A methionine on one helix of the target, an ABM domain-containing protein, stood out in this site: side chains from two helices of the starting 94-residue minibinder met around it. Nothing was measured in a lab, so all structures were computed and each effect was judged by how a predictive model rated the interface.

Target sequence: MIKTVEAFTYKLAVGTVPSAFVAANGKVNEWLKKQPGFLKRELSQLEDDSWLDIAHWKSAAEAKQAGEKFMTELSDCECMSMIDPDSNKMSHGELHLAI

Starting binder sequence: SAEEALIEELKRRARELQELVREAIKEFVRSGDPEKLKEALEELYGRTKEVAEELPKVDSQELFMMLYNLAVKIMHVKRLNPEGNYAEIAKYAN

In silico complex, binder last:
């Protein structure tokens, strides 16, 4: 199976403390661990203060299905309200190399 | 195709909701009525989730992101709606 990378890039809303944002992700992290095909999530702040939010999935289909379920099961979580909605972008890709 | 037609209809509904959110925020800027804004955002959030229930029927990343970012915007403005945030909220009326 070709693993899928799901990459979000975004900025936090003005005035959001980075450590508070990280702490607000507990609910999403527990939900993700229960999703079919979920492998791991890496959340990083970049030097320009934007965020790189990477999830790894066993397949593209499983990543897509999880996103659809997220919209109806978890869309009102605290961390979501901390993101600047005009900055949020997402891509999927195939994982070709990991060491 | 039938899937392409459904995608375009769902995108049309998502754009309408985007406009209604902007309109609700513009009305708040005029009226200063936070309870009216809260009621409008709660209704529009529910309608956004109703459109999102159709996502399994189609494969459109653009539609997904339209709905996701609309939900994020609604939740963010709801977080700001408490009194004293009028200028920040007004930024989302454009």
């Amino acid at each position: 199976m070709i693993k899928t990378v799901e990459a979000f890039t975004y900025k936090l809303a003005v005035g959001t403390v980075p450590s508070a944002f990280v702490a607000a992700n507990g609910k999403v992290n527990e939900w993700l661990k229960k999703q079919p095909g979920f492998l791991k999530r890496e959340l990083s702040q970049l030097e320009d203060d934007s965020w790189l939010d990477i999830a790894h999935w066993k397949s593209a289909a499983e990543a897509k299905q999880a996103g659809e379920k997220f919209m109806t099961e978890l869309s009102d979580c605290e961390c979501m309200s901390m993101i600047d909605p005009d900055s949020n972008k997402m891509s999927h890709g195939e994982l070709h190399l990991a060491i | 195709s039938a899937e392409e037609a459904l995608i375009e209809e769902l995108k049309r509904r998502a754009r309408e909701l985007q406009e209604l959110v902007r309109e609700a925020i513009k009305e708040f800027v005029r009226s200063g009525d936070p309870e009216k804004l809260k009621e409008a955002l709660e209704e529009l959030y529910g309608r956004t989730k109703e459109v999102a229930e159709e996502l399994p029927k189609v494969d459109s990343q653009e539609l997904f992101m339209m709905l996701y970012n609309l939900a994020v915007k609604i939740m963010h403005v709801k977080r700001l709606n408490p009194e004293g945030n009028y200028a920040e909220i007004a930024k989302y009326a454009n």

That methionine was target Met71. The binder's third helix ran past it, touching target residues from Met90 on a strand to Ser81 on a short helix, while the second helix lay alongside target Glu68 and Thr72. Every mutation was made in the binder, on the best design so far, called the parent sequence.

The first mutant combined Leu55Ile, Pro56Ala and Leu67Gln. In the second helix, Leu55 had rested against target Glu68 and Met71, and Pro56 against Glu68; Leu67, in the third, only grazed Met71. Predicted binding was far worse. Ala56 kept its contact but Ile55 had no steady partner, so the differently branched side chain may have fitted poorly, though its effect was not isolated.

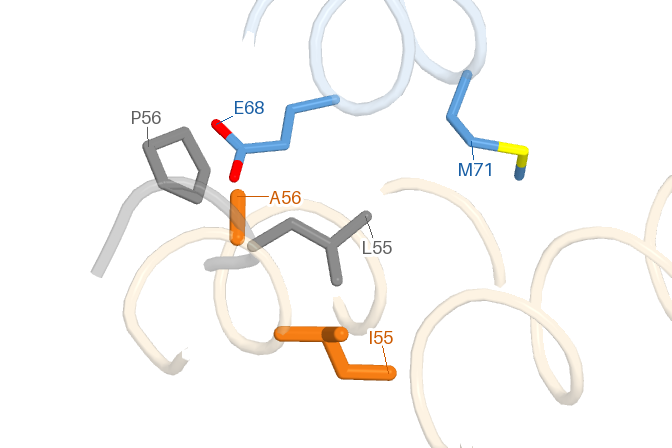
Pro56Ala and Leu55Ile are shown near target Glu68 and Met71, with old side chains gray, new ones orange and target residues blue. The close-ups each come from a single predicted structure, whose polar contacts are dashed; the text counts only contacts that most of the models share.

Leu80Ala shortened a third-helix residue that had no lasting contact with the target. The prediction was essentially unchanged, and the mutation was not kept. Alanine made no contact either, which probably explains the indifference.

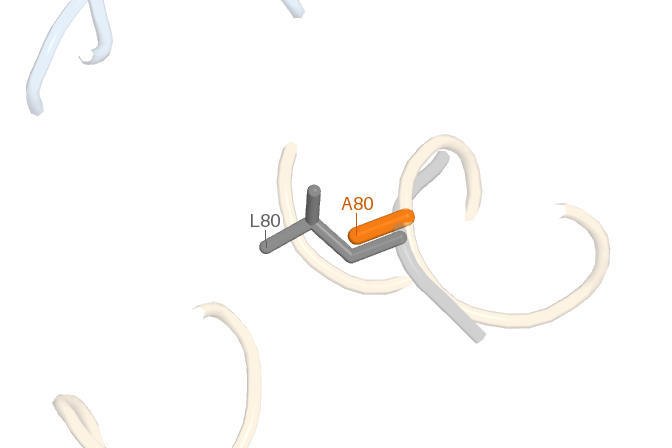
Leu80Ala is shown, with no target residue near enough to draw.

Val58Glu altered the loop between the second and third helices, where the valine's backbone had hydrogen-bonded to target Lys64. This mutant was predicted to bind far worse. An acid near a lysine might look attractive, but the complex could not be modelled reliably, so no contacts were available to explain the loss.

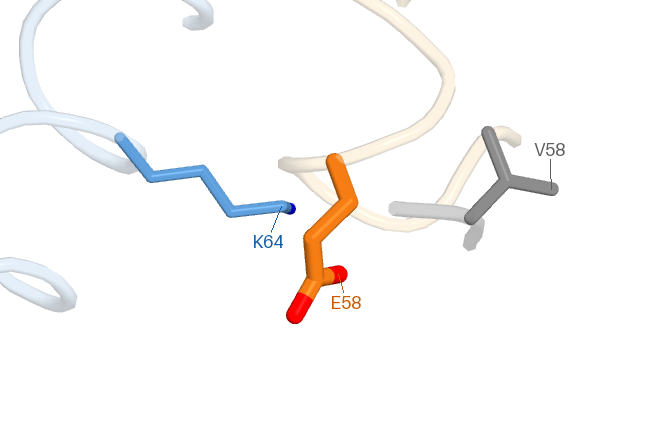
Val58Glu is overlaid on the parent sequence's pose beside target Lys64.

Next came Ala52Ser, Phe64Arg and Arg79His. Ala52 had touched target Met71. At opposite ends of the third helix, Phe64 had covered target Gly67, Met71 and Met90, and Arg79 had formed a salt bridge with target Glu78 while touching Ser81 and Met82. The combination was expected to bind worse. Ser52 still met Met71, but Arg64 left it and paired with target Glu6, and His79 retained only Ser81. Losing either the aromatic cover or the original salt bridge could have been responsible.

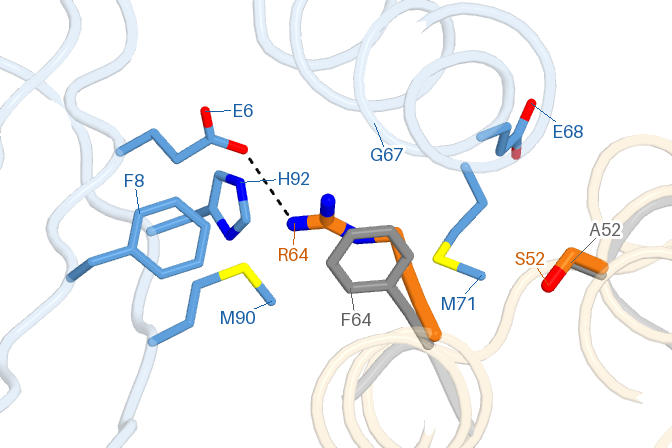
Phe64Arg and Ala52Ser appear with target Glu6, Gly67, Met71 and Met90.

Another mutant joined Phe64Arg to Gln61Met and Met65Leu. Near the phenylalanine's patch, Gln61 had hydrogen-bonded to the backbone of target Met90, and Met65 had lain across target Phe8, Asn88, Lys89 and Met90. Modelled binding was worse. Arg64 reached target Glu6 and His92, but Met61 could not make the backbone bond and Leu65 touched only Met90. The new polar contacts apparently did not repay what was given up.

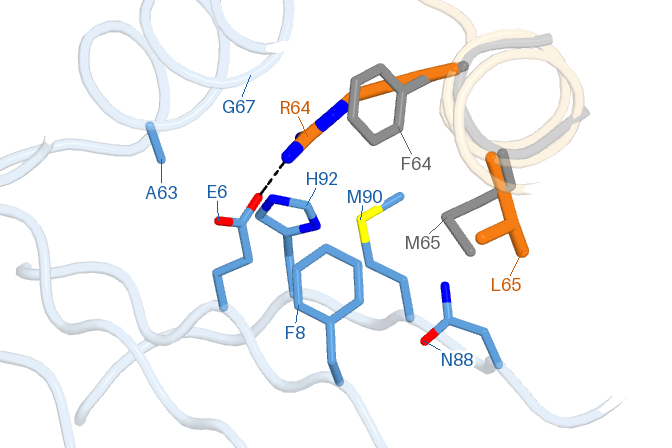
Phe64Arg and Met65Leu are drawn with target Glu6, Phe8, Met90 and His92.

Lys49Phe, Met65Gln and Leu67Ala replaced, respectively, a second-helix contact with target Thr72, the methionine spanning target Phe8 and Asn88 to Met90, and a faint contact with target Met71. Together they were predicted to bind far worse. Phe49 touched more of the target helix and Gln65 bonded to the Met90 backbone, but Gln65 missed Phe8 and Ala67 touched nothing steadily. Binder Tyr45 also lost its hydrogen bonds to target Ser75 and Asp76, suggesting a disturbance beyond the mutated sites.

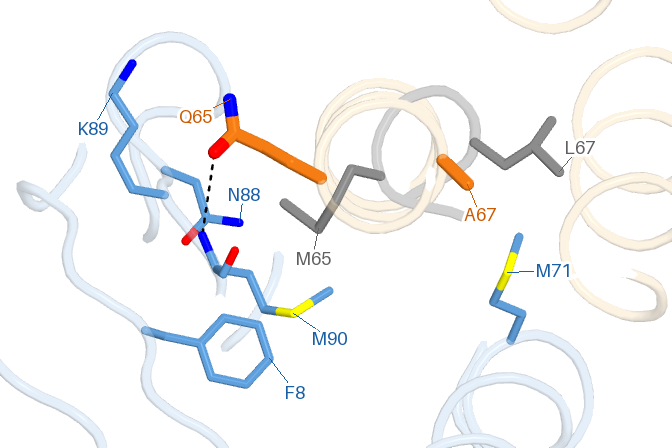
Met65Gln and Leu67Ala are shown with target Phe8, Met71, Lys89 and Met90.

Tyr68Phe removed the hydroxyl from a ring in the middle of the third helix, set among target Phe8, Phe70, Met71, Met80 and Asn88. This mutant was predicted to bind better and became the parent sequence. Phenylalanine kept the same neighbours, although binder Tyr45 lost its bond to the target Ser75 backbone. The pocket was mostly nonpolar, so it probably suited a ring with no hydroxyl to strip of water on burial.

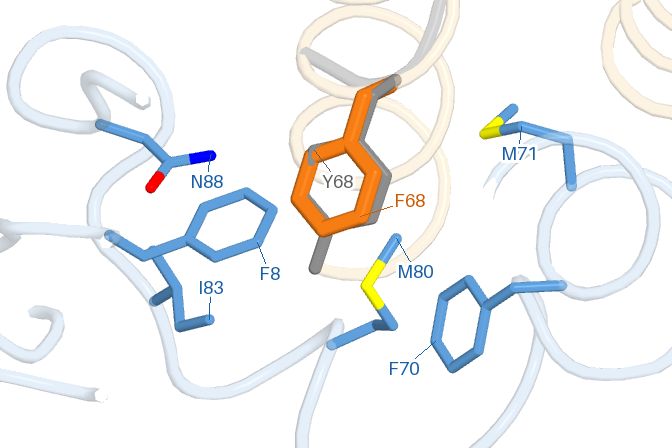
Tyr68Phe sits among target Phe8, Phe70, Met71 and Met80.

Gln61Glu, Phe64Tyr and Phe68Tyr then changed the glutamine bonded to target Met90 and both rings touching target Met71. Computed binding came out worse. Glu61 exchanged the backbone bond for one to target His92, Tyr64 added a bond to the target Gly67 backbone, and Tyr68 stayed in the pocket. Restoring that pocket hydroxyl likely contributed, given the preceding mutant; the other two mutations could not be judged separately.

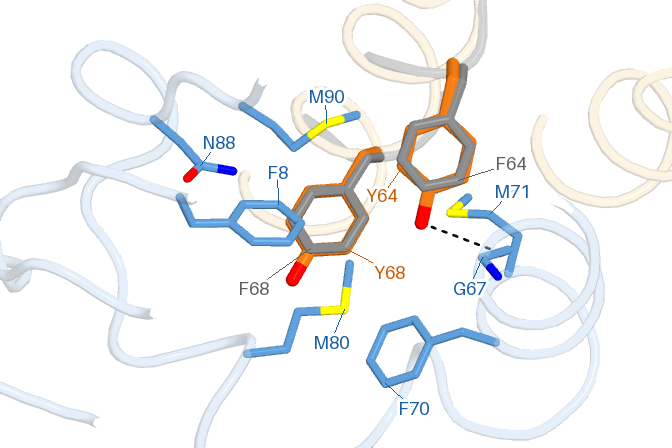
Phe68Tyr and Phe64Tyr appear with target Phe8, Gly67, Phe70 and Met71.

Lys73Leu was tried with Pro82Ala and Tyr86Phe. Lys73, in the third helix, had leaned on target Pro85, while the other two had no regular target partner. Predicted binding improved, and all three mutations entered the parent sequence. Leu73 stayed on Pro85, Ala82 and Phe86 remained out of contact, and binder Arg22 gained a salt bridge with target Asp86. Leucine plausibly suited the nonpolar proline ring, and removing a helical proline may have steadied the binder, but no single mutation could be credited.

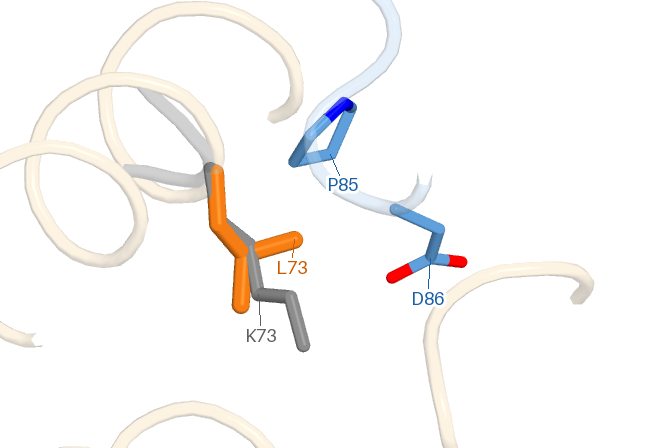
Lys73Leu is shown beside target Pro85 and Asp86.

Asp59Gln, Gln61Tyr and Arg79Asn altered both ends of the interface. Loop residue Asp59 had touched target Lys64, Gln61 had bonded to the target Met90 backbone, and Arg79 had engaged target Glu78, Ser81 and Met82. The mutant was modelled as binding worse. Gln59 kept its contact, Tyr61 lay against target Met90 and His92 without the hydrogen bond, and Asn79 merely touched Ser81. The missing polar links were a likely cause.

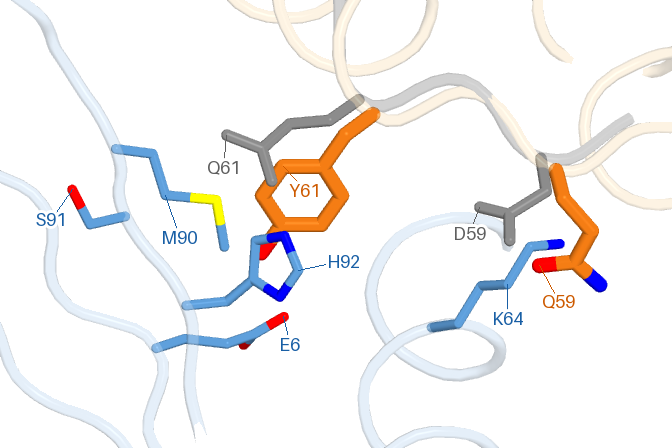
Gln61Tyr and Asp59Gln are drawn with target Lys64, Met90 and His92.

Glu54Asn, Val77Thr and Ile89Val fell in the second, third and fourth helices, all at positions without persistent target contact. Predicted binding held about level, and the parent sequence was retained. The replacements also stayed clear of the target, consistent with that result, although binder Asn69 lost its bond to the target Asn88 backbone.

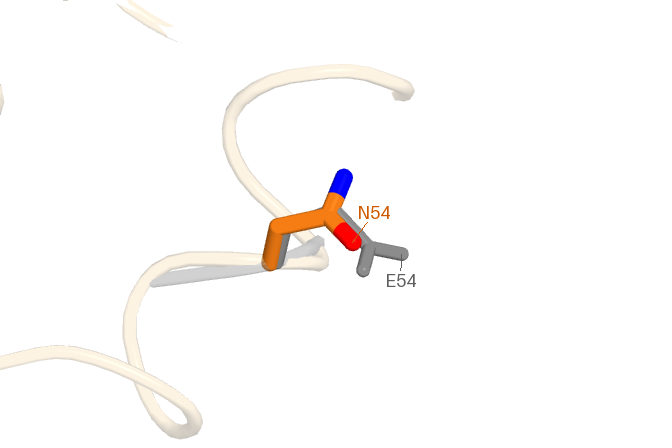
Glu54Asn is shown, with no target residue within drawing distance.

Phe64Arg was then made alone, replacing the ring over target Gly67, Met71 and Met90. The prediction was for far worse binding. Arginine only brushed target Lys64, Gly67 and Glu68, without the Glu6 salt bridge that may have cushioned it in earlier mutants, and binder Tyr45 lost its hydrogen bonds. This suggested that the ring both covered the two methionines and helped seat the rest of the binder.

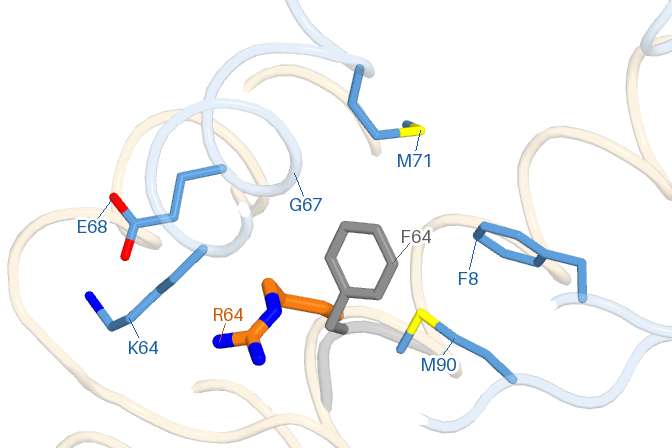
Phe64Arg appears with target Lys64, Gly67, Glu68, Met71 and Met90.

Met65Asn, Val72Met and Met75Lys changed three nonpolar residues along the third helix. Met65 had spanned target Phe8 and Asn88 to Met90, Val72 had nestled against target Met80, Ile83 and Pro85, and Met75 had met target Asp76, Met80 and Ser81. Expected binding fell sharply. Asn65 and Lys75 each bonded to the target backbone but gave up Phe8 and Met80 respectively, while Met72 added Asn88 and binder Gln61 came off Met90. The new hydrogen bonds seemed a poor trade for nonpolar packing, though the bulkier Met72 might also have mattered.

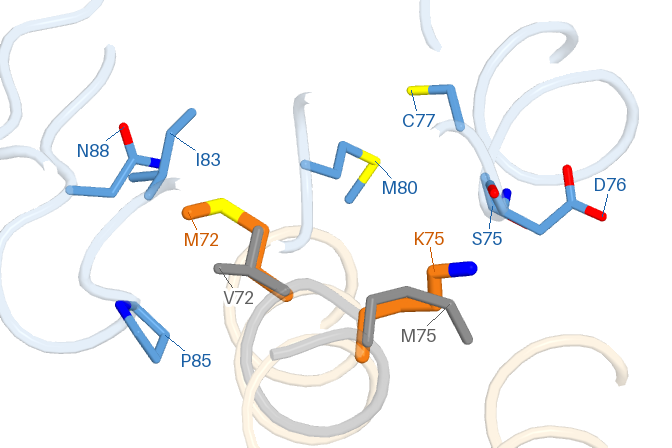
Val72Met and Met75Lys are shown with target Asp76, Met80, Ile83 and Pro85.

Phe64Lys, Phe68Tyr and Glu88Asn replaced the two rings on target Met71 and a fourth-helix glutamate that skimmed target Val14. This mutant was computed to bind far worse. Neither Lys64 nor Asn88 of the binder held a target contact, and Tyr68 no longer reached Met71. The changes to the rings were the likelier cause, since single mutations had shown both positions to be sensitive.

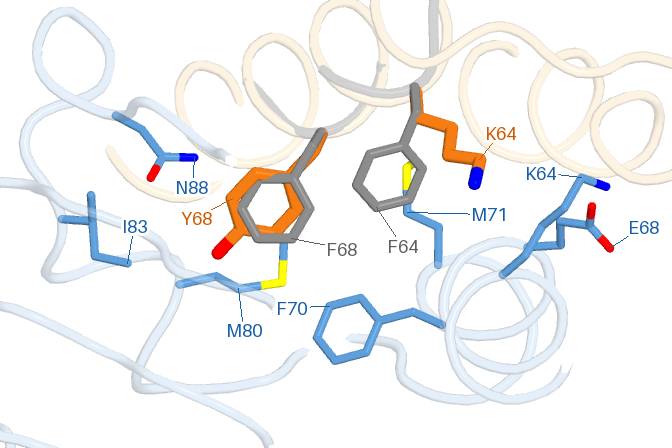
Phe68Tyr and Phe64Lys are drawn with target Phe70, Met71, Met80 and Asn88.

His76Tyr enlarged a third-helix residue that had touched target Ala13 and hydrogen-bonded to the target Ser81 backbone. It made no clear difference to predicted binding and was not carried forward. Tyrosine lay against target Ala13, Ser81 and Pro85, and that broader packing perhaps offset the loss of both the hydrogen bond and binder Arg79's salt bridge.

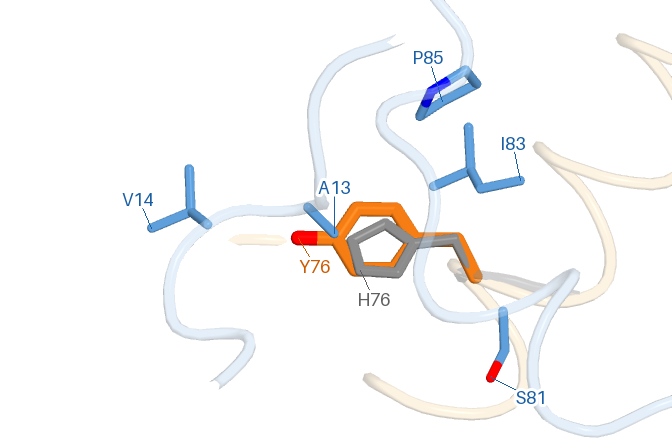
His76Tyr appears beside target Ala13, Ser81 and Pro85.

Leu55Ala, Pro56Asn and Asp59Tyr reworked the end of the second helix and its loop, where the old residues had together contacted target Lys64, Glu68 and Met71. Far worse binding was predicted. Tyr59 reached Lys64 and Glu68, but Ala55 lost contact, Asn56 made only glancing ones, and binder Val58 lost its backbone bond. As with isoleucine earlier, replacing Leu55 removed a contact with Met71, a plausible common cause that was never tested alone.

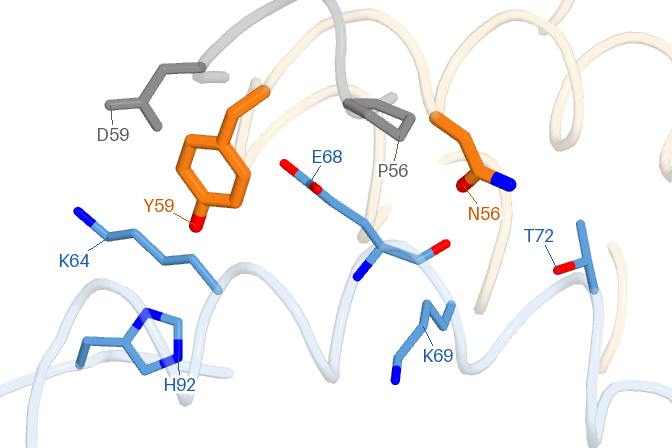
Pro56Asn and Asp59Tyr are shown with target Lys64, Glu68, Lys69 and Thr72.

Val58Arg, Phe64Lys and Leu67Phe changed the loop residue bonded to target Lys64, the ring over target Gly67, Met71 and Met90, and the leucine at the fringe of Met71. Modelled binding was much worse. Arg58 had no steady partner, the new lysine scarcely reached target Lys64, and Phe67 still only grazed Met71. Binder Tyr45 again lost its hydrogen bonds. Removing the Phe64 ring probably contributed, and two added positive charges near a target lysine may have compounded it.

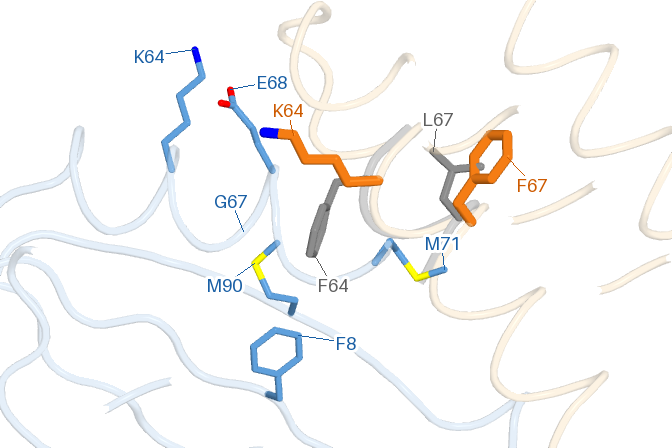
Phe64Lys and Leu67Phe appear with target Lys64, Gly67, Met71 and Met90.

The best design carried Tyr68Phe, Lys73Leu, Pro82Ala and Tyr86Phe. It was predicted to bind far better than the starting binder, and its interface was modelled with confidence.

Final binder sequence: SAEEALIEELKRRARELQELVREAIKEFVRSGDPEKLKEALEELYGRTKEVAEELPKVDSQELFMMLFNLAVLIMHVKRLNAEGNFAEIAKYAN

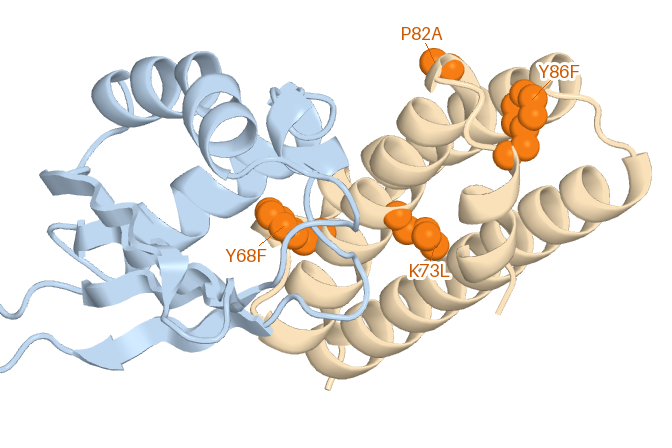
The whole final complex is shown with the target pale blue, the binder pale orange and the side chains that differ from the start as orange spheres.

Overall, the predictions favored a nonpolar face on the binder's third helix. The firmest evidence was for Phe64 over target Gly67, Met71 and Met90, and for phenylalanine over tyrosine at binder position 68, in the pocket of target Phe8, Phe70, Met71 and Met80. Combined mutations gave weaker support to binder Leu55 on target Met71, Met65 on target Phe8, Val72 and Met75 around target Met80, and Leu73 on target Pro85.

Around that core, the favored design kept polar links from binder Tyr45 to target Ser75 and Asp76, from the Val58 backbone to target Lys64, from Gln61 to the target Met90 backbone, and from Arg79 to target Glu78 and Ser81. Binder position 76 accepted histidine or tyrosine, and positions 54, 77, 80 and 89 tolerated the changes tried. The predictions argued against a charge at binder position 58 or 64, a hydroxyl at 68 and, less certainly, polar replacements for the binder's two interface methionines, even when these gained a hydrogen bond.